Q: How can a small helical binder cover a patch of greasy side chains and exposed backbone while accommodating the positive charges around its rim? That is the problem posed by this UspA domain-containing protein from Bacillus.

Target: MRSIIVPIDGSRQSLAALRFAITIAKALGDELVLLSVHGSSQILGENMLRDAAAIAGQEGVPYRTKVRVGGNPTIEISFEANDPDVRCIVMGLRGSGSDAASGKTLGSVSQGLLQLVKCPITFVPYGD

Starting binder: MNEEDKKYLEMAFDSLARNLKMLFDDGMDPKLPKELKEEAKRAYLEYYGDDEDDLAFVKELVAELEKKFKEMEEENRKR

A: The binder's first helix runs along the target's P120 to F123, while its second reaches from target F20 to K104. Every structure and binding effect here is computed, not measured.

Q: What happens with the binder substitutions A12->Y, M22->L, D26->E and Y44->M?

A: The calculation strongly disfavors this candidate. The original residues met target F123, P120 and P125, and D26 formed salt bridges with target R2 and R87. No reliable placement emerges, so their replacements' contacts are unknown.

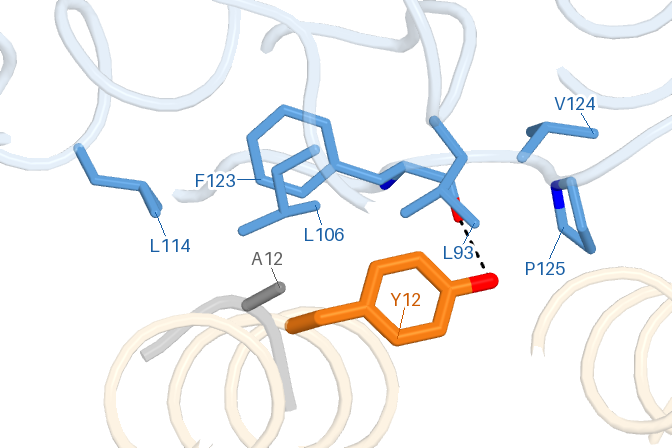
A12->Y near target L114 and F123, with the old side chain gray, the new orange and target residues blue. In every panel, a dashed line is a polar contact in that particular model; the text goes by what most predictions agree on, which may be fewer bonds.

Q: And Y8->D, A12->I, R18->W and L23->Y?

A: These are heavily disfavored, and the binder's position is uncertain. Y8 hydrogen-bonded to target Q115, and R18 to the target's K118 backbone. Losing those interactions may contribute, but no substitution can be singled out.

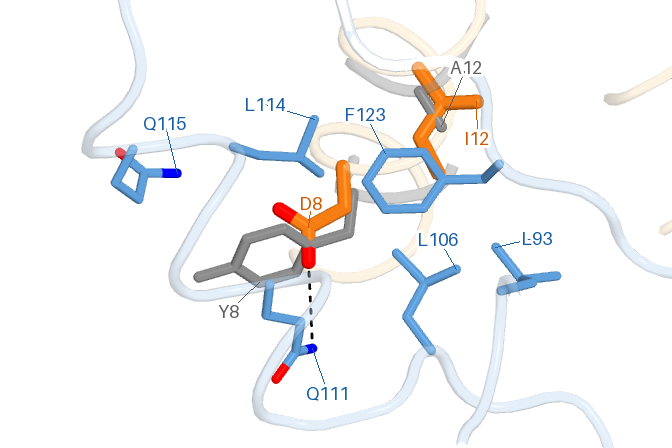
Y8->D and A12->I near target Q111, Q115 and F123.

Q: What about M11->F, A12->Y, S15->V and A40->I?

A: Again the candidate is strongly disfavored, with no dependable pose. Valine lacks the hydroxyl that S15 offered the target's I121 backbone, and tyrosine might be too bulky where A12 met target F123.

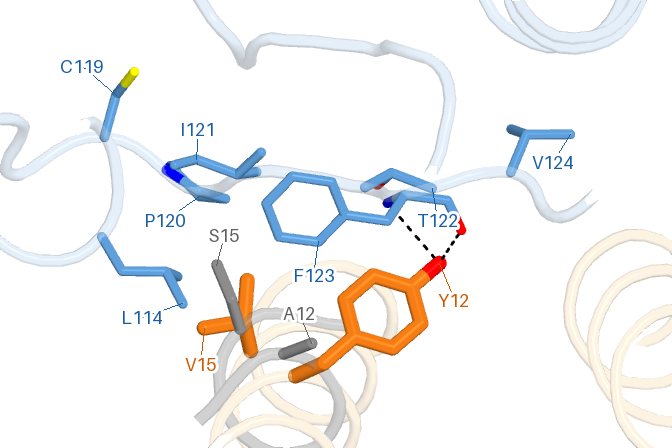
A12->Y and S15->V near target I121 and F123.

Q: How does A40->M fare alone?

A: It is favored and becomes the best design so far. Alanine only grazed target F20, whereas methionine lies against F20 and V124, probably filling a hydrophobic gap. Binder Y44 gains a hydrogen bond to the target's F123 backbone, while binder E39 leaves F20.

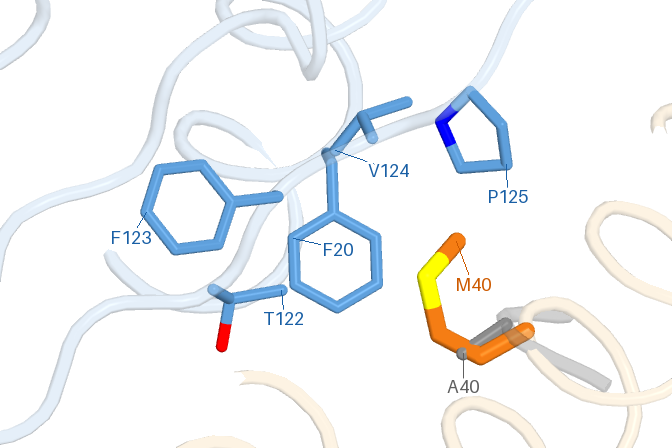
A40->M near target F20 and V124.

Q: Building on that, what about M1->V, L36->A, Y47->H and D50->E?

A: The calculation disfavors them by a wide margin. The binder shifts, and A36 gives up leucine's contacts with target F20, T23 and I24. H47 keeps only target P125, and the salt bridge from position 50 to target K104 disappears. Shrinking the hydrophobic side chains plausibly loosens the second helix.

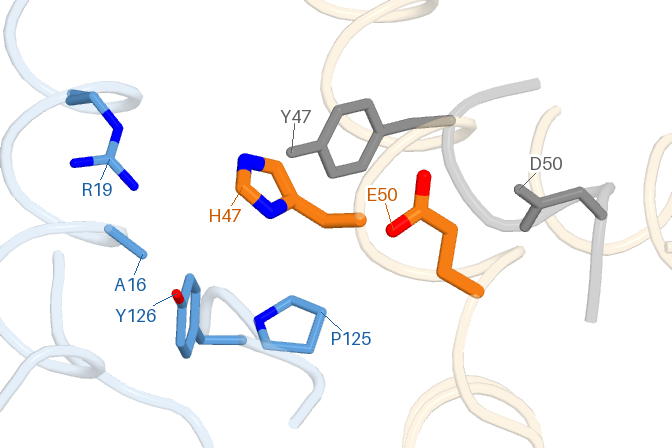
Y47->H and D50->E near target P125 and Y126, with the earlier binder overlaid on this candidate's pose.

Q: And D5->E, Y8->H, L16->I and M22->L?

A: This set is strongly disfavored. H8 loses target Q115 and L22 loses target R87, while E5 and I16 keep their partners. These modest changes don't clearly explain so large a drop.

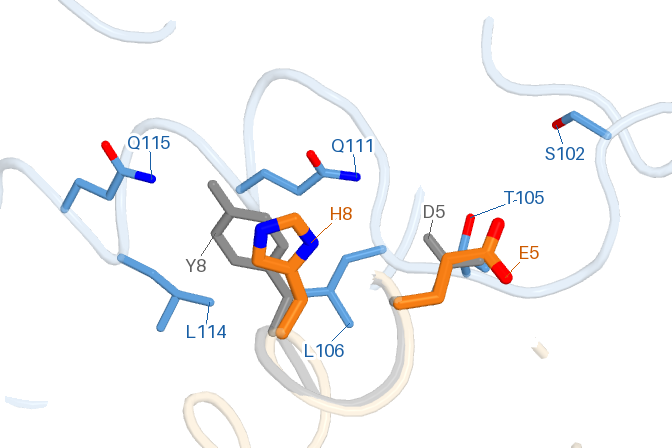
Y8->H and D5->E near target T105, Q111 and Q115.

Q: What comes of Y8->N, M11->W, R18->L and Y47->F?

A: They are sharply disfavored. W11 adds contact with target Q115, but positions 8, 18 and 47 lose their hydrogen bonds to target Q115, K118 and K104, respectively. The combined loss may outweigh the new packing.

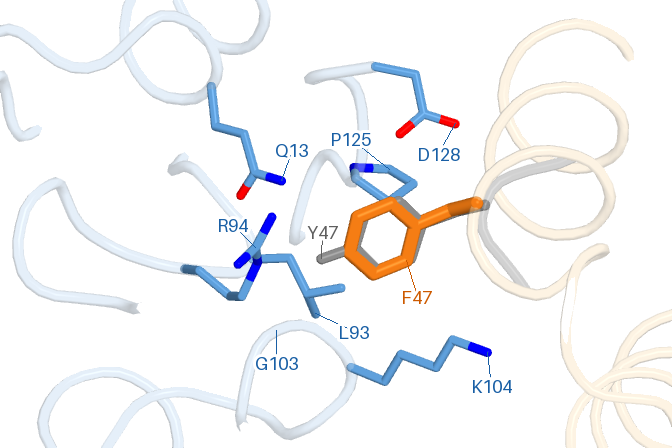
Y47->F near target L93, R94, K104 and P125.

Q: What does L23->F do?

A: The calculation favors it, making this the best design so far. Leucine touched target I24 and L28, while phenylalanine keeps only I24. However, binder M28 now meets target I24 and A27, and binder E39 returns to target F20, so the ring may help by settling its neighbors.

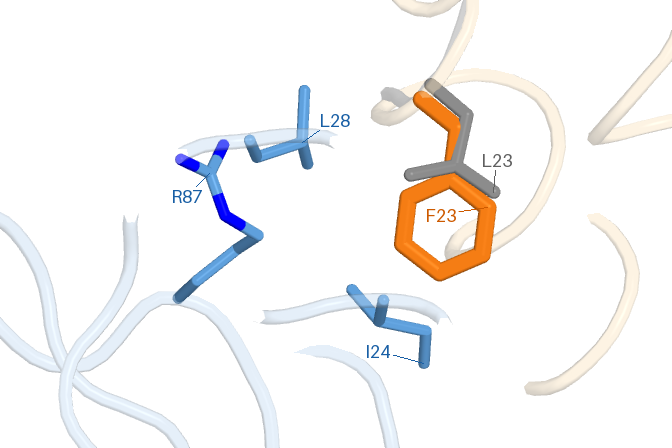
L23->F near target I24, L28 and R87.

Q: And P33->V, K37->Y, Y44->N and Y48->F?

A: Together they are favored, and all carry forward into the best design so far. F48 lies against target L93 and K104, and binder Y47 takes over the hydrogen bond that Y48 made to the K104 backbone. N44 loses the bond to target F123, and positions 33 and 37 make no lasting target contact. Which substitution helps is unresolved.

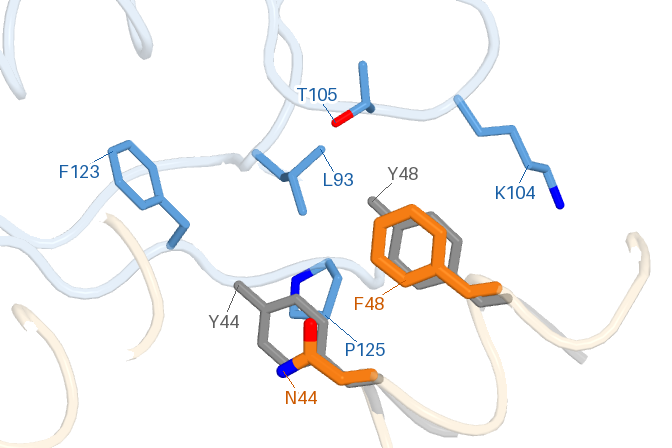
Y48->F and Y44->N near target L93, K104 and F123.

Q: How about M1->Y, N19->I, Y47->W and D50->Y?

A: That combination is heavily disfavored. I19 cannot make asparagine's hydrogen bond to target T122, W47 loses target K104, and Y50 drops the salt bridge to that lysine. Binder D26 also loses target R2. The added bulk apparently cannot replace these polar interactions.

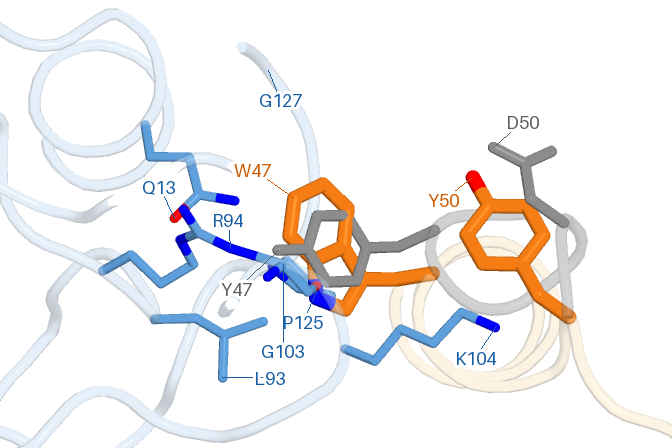
Y47->W and D50->Y near target L93, K104 and P125.

Q: What about F23->M, E39->L, Y47->F and F48->W?

A: The calculation is essentially indifferent, so they are not kept. M23 retains target I24, L39 trades target Y126 for F20, and W48 adds target T105. F47 loses the hydroxyl's hydrogen bond but reaches target R94 and Y126. Gains and losses may cancel.

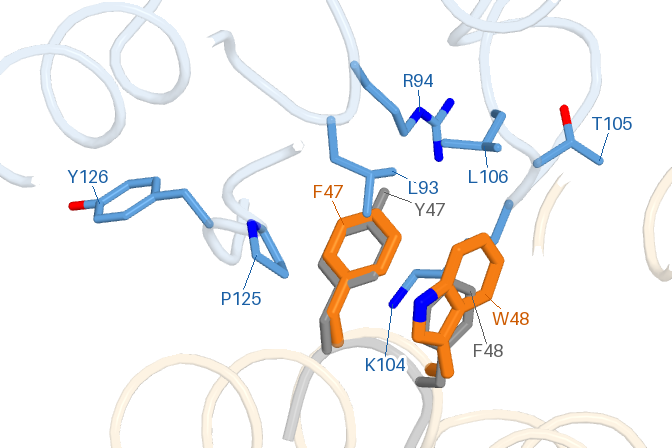
Y47->F and F48->W near target L93, K104 and T105.

Q: And M1->F, D5->I, L36->F and D50->E?

A: This candidate is strongly disfavored. F36 exchanges target T23 for I24 and T122, while E50 preserves the salt bridge. Binder M40 loses target P125, and binder Y47 loses its side-chain bond to target K104, hinting that the second helix sits less well.

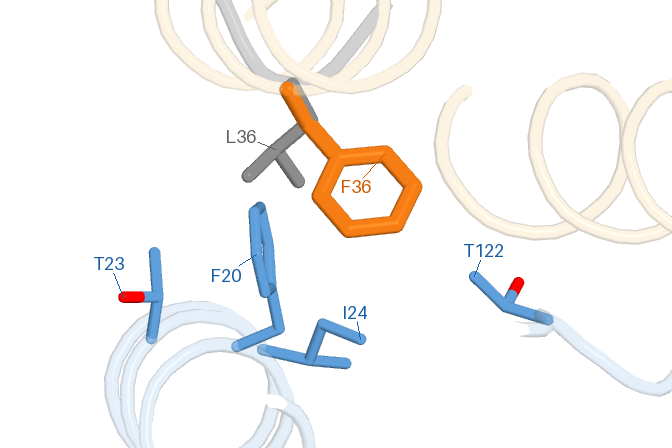
L36->F near target F20, T23, I24 and T122.

Q: Does Y8->H matter by itself?

A: It is neither favored nor disfavored, and tyrosine stays. Histidine keeps target Q111 but loses Q115, suggesting that this hydrogen bond is dispensable and that the earlier drop with H8 involved its companions.

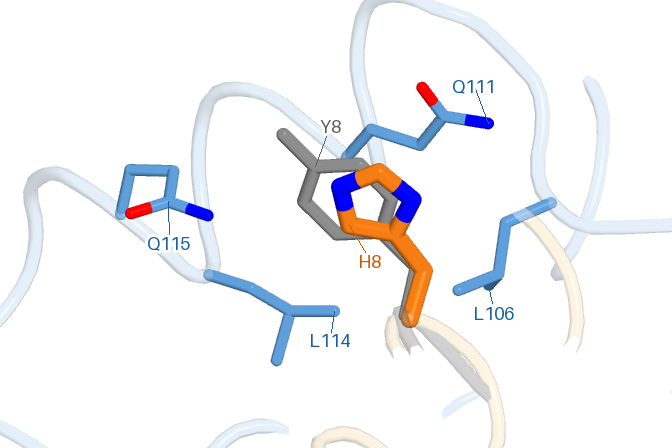
Y8->H near target Q111 and Q115.

Q: What happens with M1->Q, L9->Y, A12->I and Y47->F?

A: They are disfavored. Y9 reaches target T105, and I12 adds target L106 and L114, but F47 loses target K104. Binder D5, Y8 and L16 also shed contacts, so the larger side chains may displace the first helix.

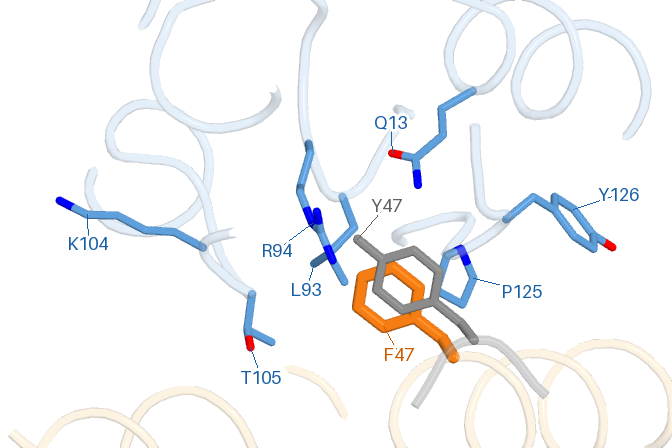
Y47->F near target L93, R94, K104 and P125.

Q: And R18->K?

A: The result is neutral, and arginine stays. Lysine still rests against target P120 but drops the hydrogen bond to the target's K118 backbone, which therefore seems to contribute little.

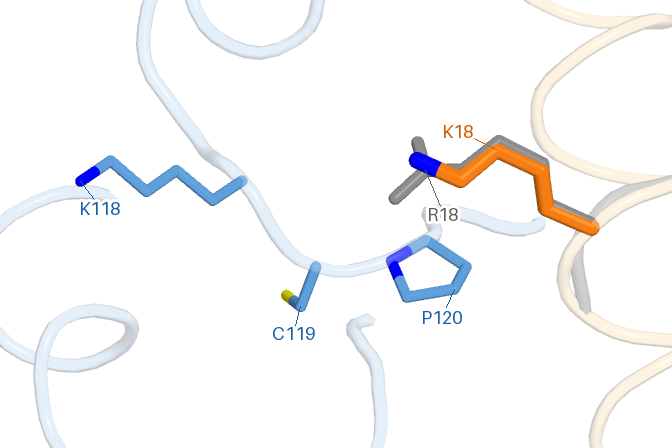
R18->K near target K118 and P120.

Q: What about D50->Y alone?

A: The calculation shows no real preference, so aspartate remains. Tyrosine replaces the salt bridge to target K104 with packing and a hydrogen bond to its backbone, while binder Y47's backbone loses its bond there. The exchange appears even.

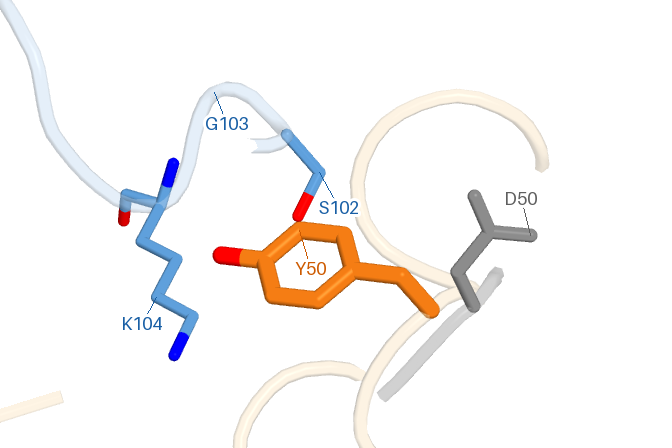
D50->Y near target G103 and K104.

Q: How do M1->Y, L9->P, R18->K and M28->F fare?

A: They are strongly disfavored, and no trustworthy complex emerges. K18 was tolerated alone. Proline could disrupt the first helix, or F28 could fit poorly where methionine met target I24, A27 and L28.

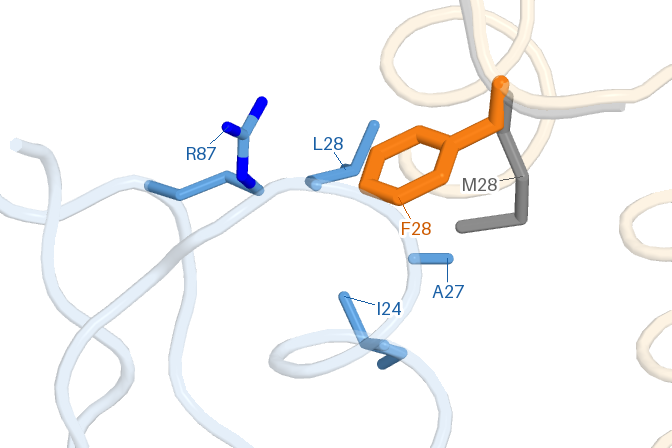
M28->F near target I24, A27 and L28, overlaid on the earlier design's pose.

Q: And E39->D?

A: It comes out about even and is not adopted. Glutamate touched and hydrogen-bonded to target Y126, whereas the shorter aspartate has no steady partner, suggesting that this contact is optional.

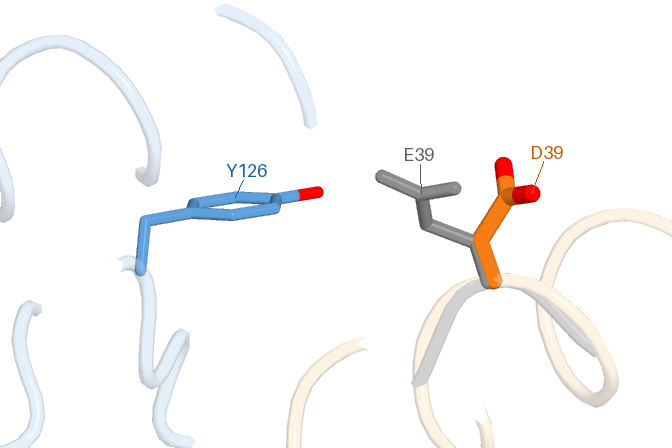
E39->D near target Y126.

Q: Which design is best overall?

A: The one carrying L23->F, P33->V, K37->Y, A40->M, Y44->N and Y48->F. The calculation strongly favors it over the start and models its interface confidently.

Final binder: MNEEDKKYLEMAFDSLARNLKMFFDDGMDPKLVKELYEEMKRANLEYFGDDEDDLAFVKELVAELEKKFKEMEEENRKR

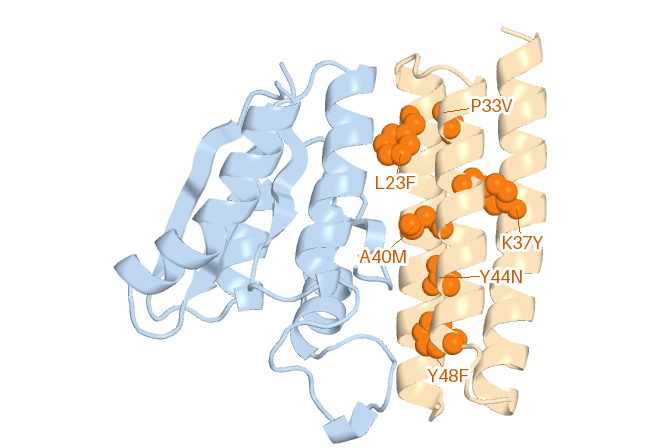
The final complex, with the target pale blue, the binder pale orange and substituted side chains as orange spheres.

Q: What does this target want from a binder?

A: The predictions most clearly favor hydrophobic coverage around target F20 and I24, with methionine at binder position 40 and phenylalanine at 23, supported by binder L36 and M28. They also favor a design with aromatic rings at 47 and 48, against target L93, K104 and P125.

Along the first helix, the preferred design keeps a small residue at 12, S15 and N19 for hydrogen bonds to target I121 and T122, and an acid at 26 facing target R2 and R87. Evidence for these comes only from grouped substitutions. Binder positions 8, 18, 39 and 50 each tolerate an alternative.

The predictions caution, again from grouped changes, against bulk at 12, proline within the first helix, alanine or phenylalanine at 36, and removing several polar contacts at once.